Q: A lysine on one of the target's helices sits between the heavy and light chains of an antibody Fv. The target is a DNA-binding response regulator of the OmpR family from Sphingobacteriaceae, possibly just one domain of it.

Target sequence: MKRILVIEDDQDIADIVEYALTEKYMVQTQTDNNLILNSIENFTPDLIMLDNQLGQKNAPEIIKQIKSVDAYKNIPFVLFSGHHDIKRIAIEIDADAYLAKPFSLVDLYSCIDLVLTDCA

Starting antibody: VH: QVQLVQSGGGVVQPRRSLRLSCAASGFTLSTKDMHWVRQAPGKGLEWVAVILAGGGNTYYADSVKGRFTVSRDNSKNTLYLQMNSLRAEDTSVYYCARNALSRTSGQPYSIDLDTWGQGTLVTVSS VL: QPVLTQPPSASGSPGQRVTISCSGSSSFLRDQEVNWYQQLPGTAPKLLIYSNSDRMSGVPDRFSGSKSGTSASLAISGLQSEDEAVYYCAAPAGIGSPILVFGGGTKLTVL

How do they meet?

A: That lysine, Lys87, forms salt bridges with H:Asp112 and L:Glu33. H: and L: mark the antibody's heavy and light chains, target residues have no prefix, and numbering is sequential along each chain. CDR-H3 runs past Ile91 and the strand carrying Tyr98, while H:Arg98 and H:Lys32 pair with Asp94 and Asp96, respectively. All structures and binding outcomes here are computed, with no experiment behind them.

Q: What does H:p.Arg103Tyr do in CDR-H3?

A: Predicted binding is improved, and this becomes the current lead. The arginine only grazes Leu114. The tyrosine lies against Leu99, Ser110 and Cys111, hydrogen-bonds to Asp107, and pairs its backbone with that of Tyr98. Neighbouring H:Thr104 and H:Ser105 give up some helix contacts, while H:Leu101 and H:Thr31 gain packing. A ring with a polar tip probably suits this partly nonpolar surface between strand and helix.

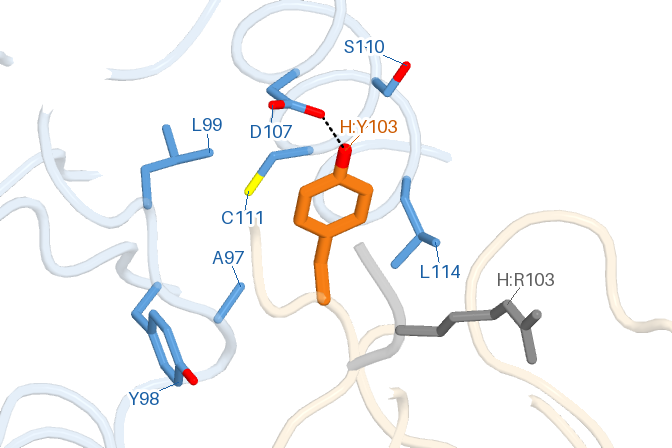
H:p.Arg103Tyr, with the old side chain in gray, the new one in orange, and target residues including Tyr98, Leu99 and Asp107 in blue. Here and below, any dashes link polar atoms that lie close in one sampled model; the text goes by what most predictions agree on, which may be fewer bonds.

Q: And L:p.Tyr50Gly, in the light-chain framework?

A: The predicted effect is strongly negative. The tyrosine rests against Lys87, Arg88 and Ile91, and with glycine no reliable binding arrangement emerges. The likely cause is the loss of a broad side chain covering that helix.

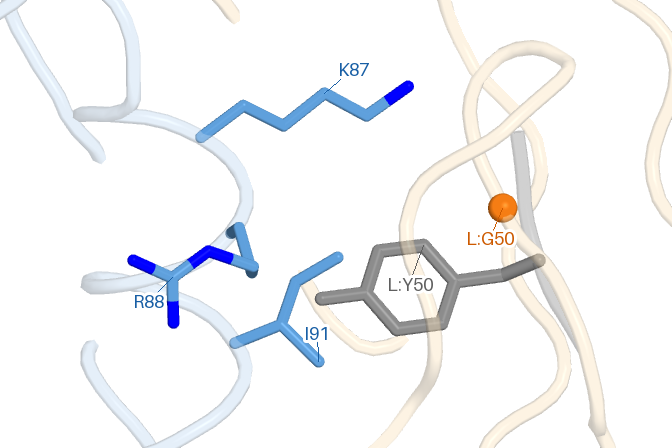
L:p.Tyr50Gly beside target Lys87, Arg88 and Ile91.

Q: How does H:p.Ser105Tyr fare in CDR-H3?

A: The modelled interface deteriorates. In the current lead, the serine hydrogen-bonds with the backbones of Tyr98 and Ala100 and touches Leu99 and Asp107. Tyrosine contacts only Asp107 and Ser110, and the salt bridge from H:Lys32 to Asp96 also goes. The ring seems too large to sit close to the strand.

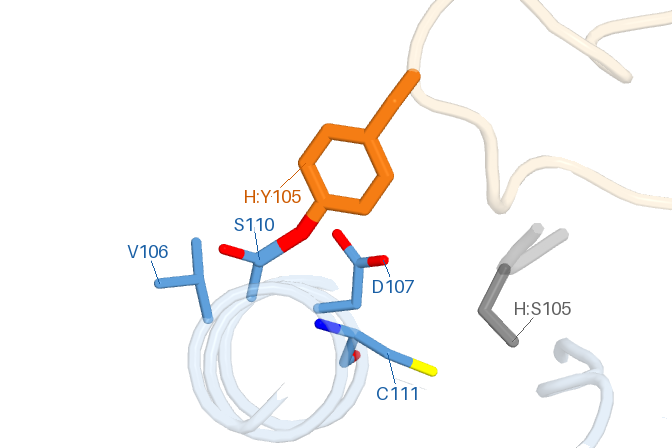
H:p.Ser105Tyr near target Asp107 and Ser110, with the old binder laid onto the new pose.

Q: What about H:p.Ala100Asn, earlier in that loop?

A: It is predicted to bind far more weakly. Alanine nestles against Ile91, whereas the asparagine variant cannot be placed with confidence. A larger, polar group presumably fits poorly against that hydrophobic side chain.

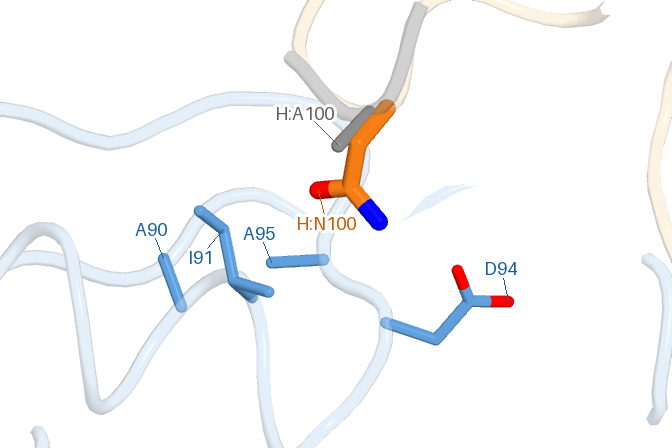
H:p.Ala100Asn with target Ala90, Ile91, Asp94 and Ala95.

Q: What follows from H:p.Asp112Ala, also in CDR-H3?

A: Predicted binding is greatly reduced. The salt bridge to Lys87 disappears, and alanine finds no lasting partner. H:Ser102 and H:Tyr103 also lose their bonds to the target's backbone, suggesting that the charge pair helps position the whole loop.

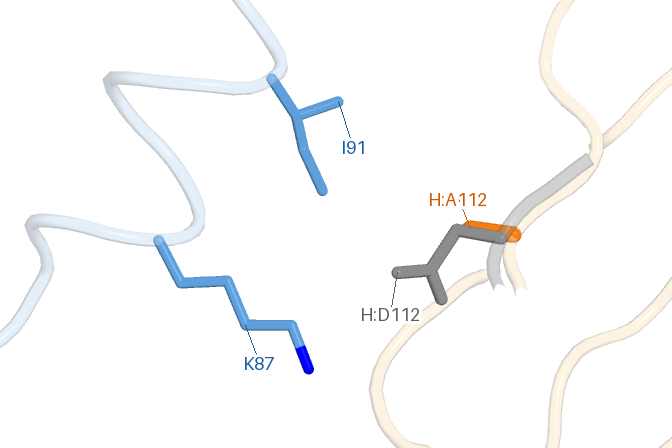
H:p.Asp112Ala with target Lys87 and Ile91.

Q: Does H:p.Gly26Tyr in CDR-H1 make a difference?

A: Predicted binding is essentially unchanged, so glycine stays. It brushes Lys73 and Asn74, while tyrosine leans on Lys73. Extra packing on a flexible lysine at the rim apparently adds little.

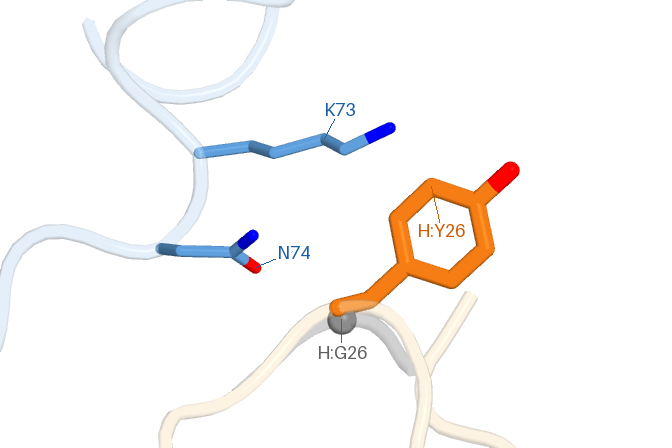
H:p.Gly26Tyr next to target Lys73 and Asn74.

Q: Back in CDR-H3, what does H:p.Thr104Trp do?

A: It is predicted to impair binding. Threonine sits against Tyr98, whereas tryptophan reaches Leu99, Asp107, Cys111 and Leu114. Meanwhile H:Tyr103 loses its bonds to Tyr98 and Asp107 and its packing on Leu99. The neighbouring rings appear to compete for one surface.

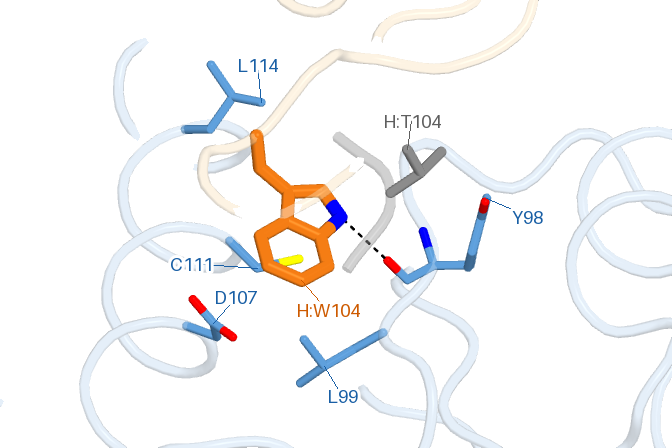
H:p.Thr104Trp with target Tyr98, Leu99, Asp107, Cys111 and Leu114, the old binder superposed on the new pose.

Q: And H:p.Thr104Ser, at the same position?

A: The modelled interface improves, and the change joins H:Tyr103 in the current lead. Serine touches Tyr98 as threonine does, and H:Leu101 loses its contact with Ala90. These contacts do not explain the gain, though an unbranched residue may let the loop turn more easily.

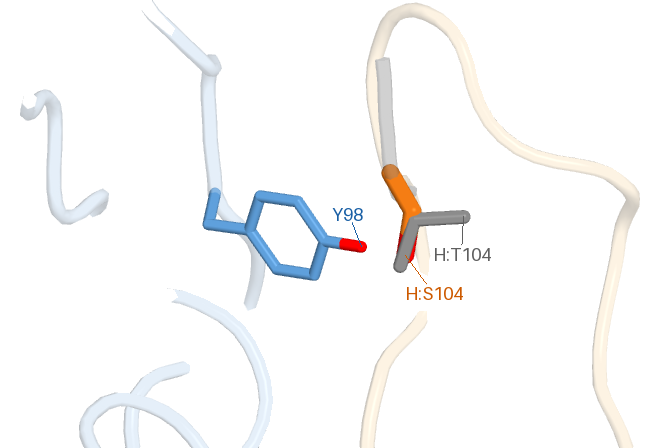
H:p.Thr104Ser beside target Tyr98.

Q: How does the trial of nearby H:p.Ser102Ala turn out?

A: This variant is predicted to bind much more weakly. Alanine keeps the backbone pairing with Asp96 but lacks the hydroxyl through which serine also bonds to that residue's backbone. H:Ser105 loses its bond to Ala100 too, so the hydroxyl may help align the loop along the strand.

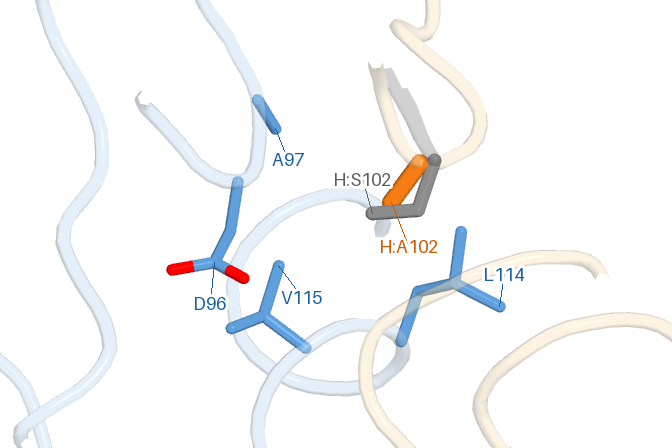
H:p.Ser102Ala with target Asp96, Ala97, Leu114 and Val115.

Q: What if the change is H:p.Ser102Asn instead?

A: The modelled interface deteriorates sharply. Asparagine retains the backbone pairing and reaches Leu114, but does not reproduce the hydroxyl's bond. H:Leu101 comes away from Lys87, and H:Tyr103 from Leu99. Both replacements point to a need for serine's particular geometry, which polarity or small size alone does not supply.

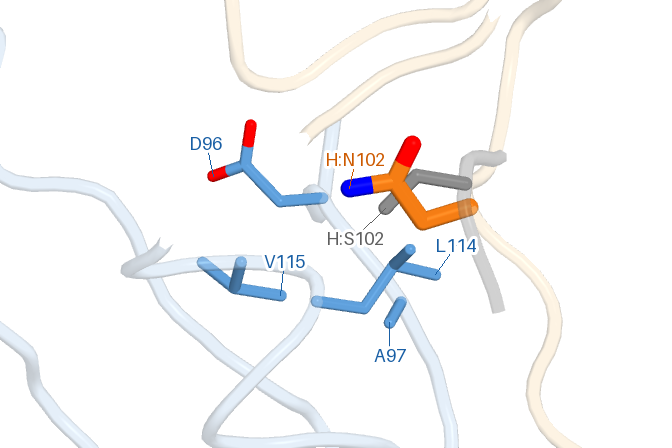
H:p.Ser102Asn with target Asp96, Ala97, Leu114 and Val115.

Q: Where does H:p.Ser104Ala leave things?

A: Predicted binding is about the same, and serine is retained. Either residue contacts Tyr98. Taken with threonine and tryptophan, this suggests that smallness matters more here than a hydroxyl.

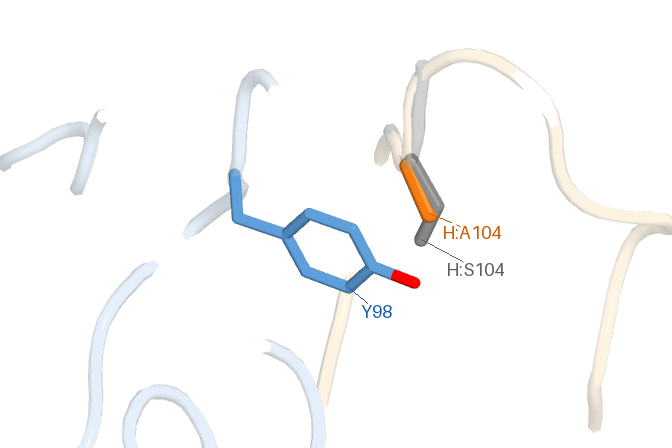
H:p.Ser104Ala beside target Tyr98.

Q: What about L:p.Arg55Ser in CDR-L2?

A: The predicted effect is neutral, and the change is not kept. Neither residue makes a persistent contact with the target, which probably explains the indifference.

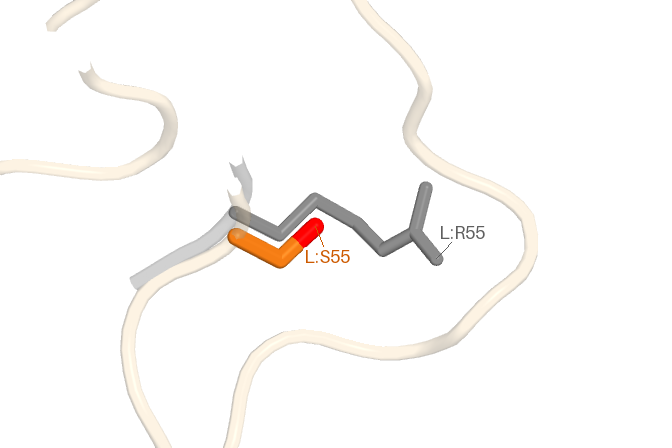
L:p.Arg55Ser, with no target residue near enough to be drawn.

Q: What comes of H:p.Ser105Arg in CDR-H3?

A: It is predicted to impair binding severely. Serine's bonds to the backbones of Tyr98 and Ala100 vanish, and arginine merely skims Asp107 and Ser110. New packing elsewhere, H:Ala53 on Leu114 and H:Asn74 on Ala120, does not compensate. As with tyrosine, bulk seems to push this position off the strand.

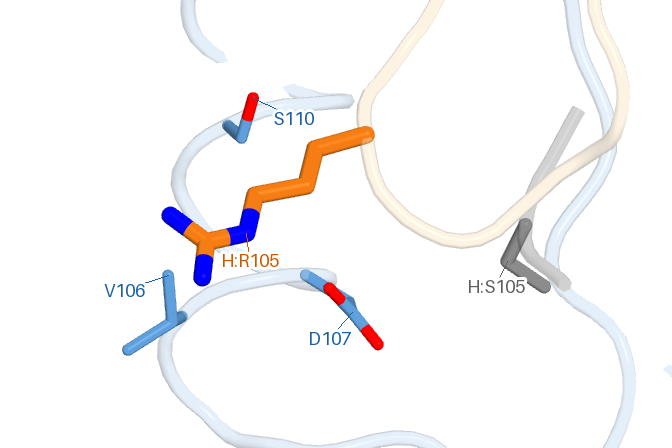
H:p.Ser105Arg near target Val106, Asp107 and Ser110, with the old binder overlaid on the new pose.

Q: And H:p.Tyr103Arg, restoring the starting residue alongside H:Ser104?

A: Predicted binding is reduced by a large margin. Arginine again hardly reaches Leu114, and tyrosine's bonds to Tyr98 and Asp107 go, along with its packing. H:Thr28 and H:Thr31 in CDR-H1 also lose contacts, so the tyrosine plausibly helps seat more than its own loop.

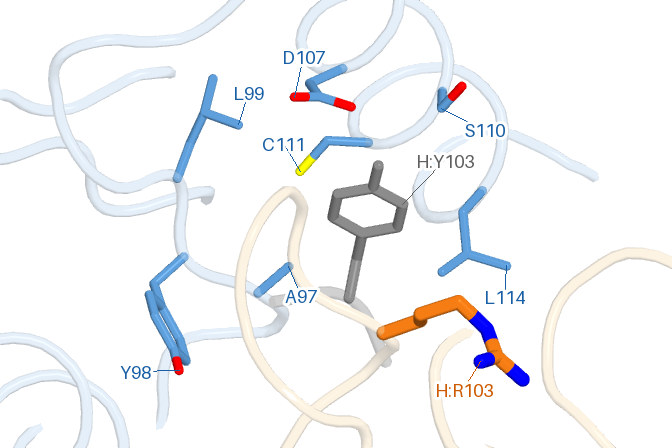
H:p.Tyr103Arg with target residues including Tyr98, Leu99, Asp107 and Leu114.

Q: What does H:p.Arg98Phe do at the base of CDR-H3?

A: The predicted effect is heavily negative. Arginine forms a salt bridge with Asp94, and the phenylalanine variant has no dependable docked structure. Removing the positive charge may also leave the repulsion between Asp94 and nearby H:Asp114 unbalanced.

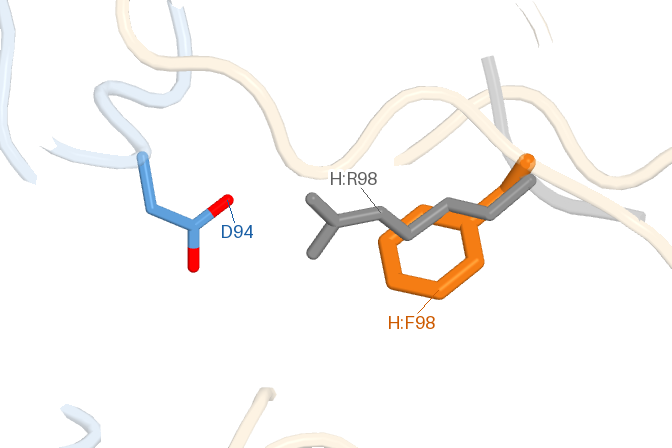
H:p.Arg98Phe near target Asp94, with the variant laid onto the earlier design's pose.

Q: How does H:p.Ala53Val fare in CDR-H2?

A: It is predicted to bind more tightly and becomes the current lead. Alanine scarcely meets Leu114, while valine packs against it, as H:Tyr103 now does. Asp118 gains a hydrogen bond from the H:Gly54 backbone and a salt bridge from framework H:Arg72. The larger hydrophobic group probably fills a gap and settles this edge of the antibody.

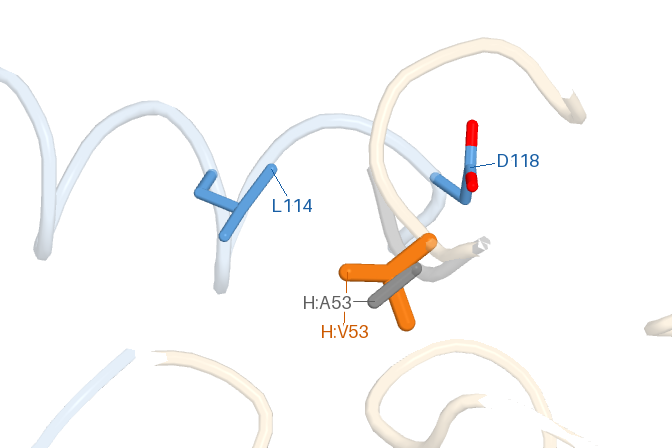
H:p.Ala53Val with target Leu114 and Asp118.

Q: Which design is best overall?

A: The one carrying H:p.Ala53Val/H:p.Arg103Tyr/H:p.Thr104Ser. Its predicted binding is greatly improved over the start, and its interface is modelled with confidence.

Final antibody: VH: QVQLVQSGGGVVQPRRSLRLSCAASGFTLSTKDMHWVRQAPGKGLEWVAVILVGGGNTYYADSVKGRFTVSRDNSKNTLYLQMNSLRAEDTSVYYCARNALSYSSGQPYSIDLDTWGQGTLVTVSS VL: QPVLTQPPSASGSPGQRVTISCSGSSSFLRDQEVNWYQQLPGTAPKLLIYSNSDRMSGVPDRFSGSKSGTSASLAISGLQSEDEAVYYCAAPAGIGSPILVFGGGTKLTVL

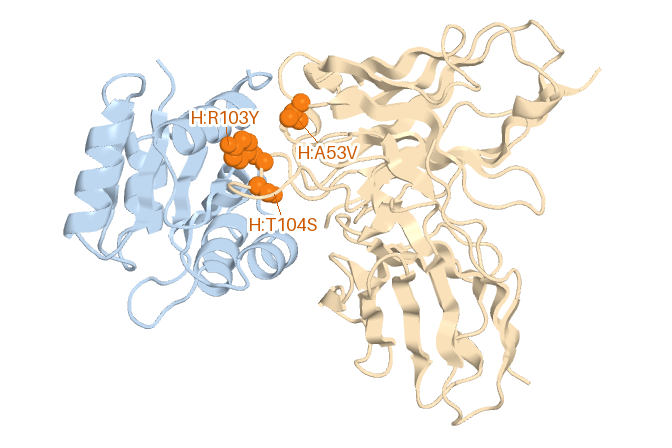
The whole final complex, with the target pale blue, the antibody pale orange and the side chains that differ from the start as orange spheres.

Q: What does this target want from a binder?

A: The predictions favor a CDR-H3 that hydrogen-bonds along the target's backbone from Asp96 to Ala100. That means serine at H:102, tyrosine at H:103 spanning strand and helix, serine or alanine at H:104, and a compact serine at H:105. They also favor matched charges, with H:Asp112 facing Lys87 and H:Arg98 facing Asp94. Hydrophobic spots call for fitted cover: small H:Ala100 and aromatic L:Tyr50 on Ile91, and H:Val53 on Leu114.

The predictions argue against bulk at H:104 or H:105, arginine at H:103 and a larger polar residue at H:100. They likewise disfavor removing the H:Ser102 hydroxyl, the L:Tyr50 ring or either of those charge pairs.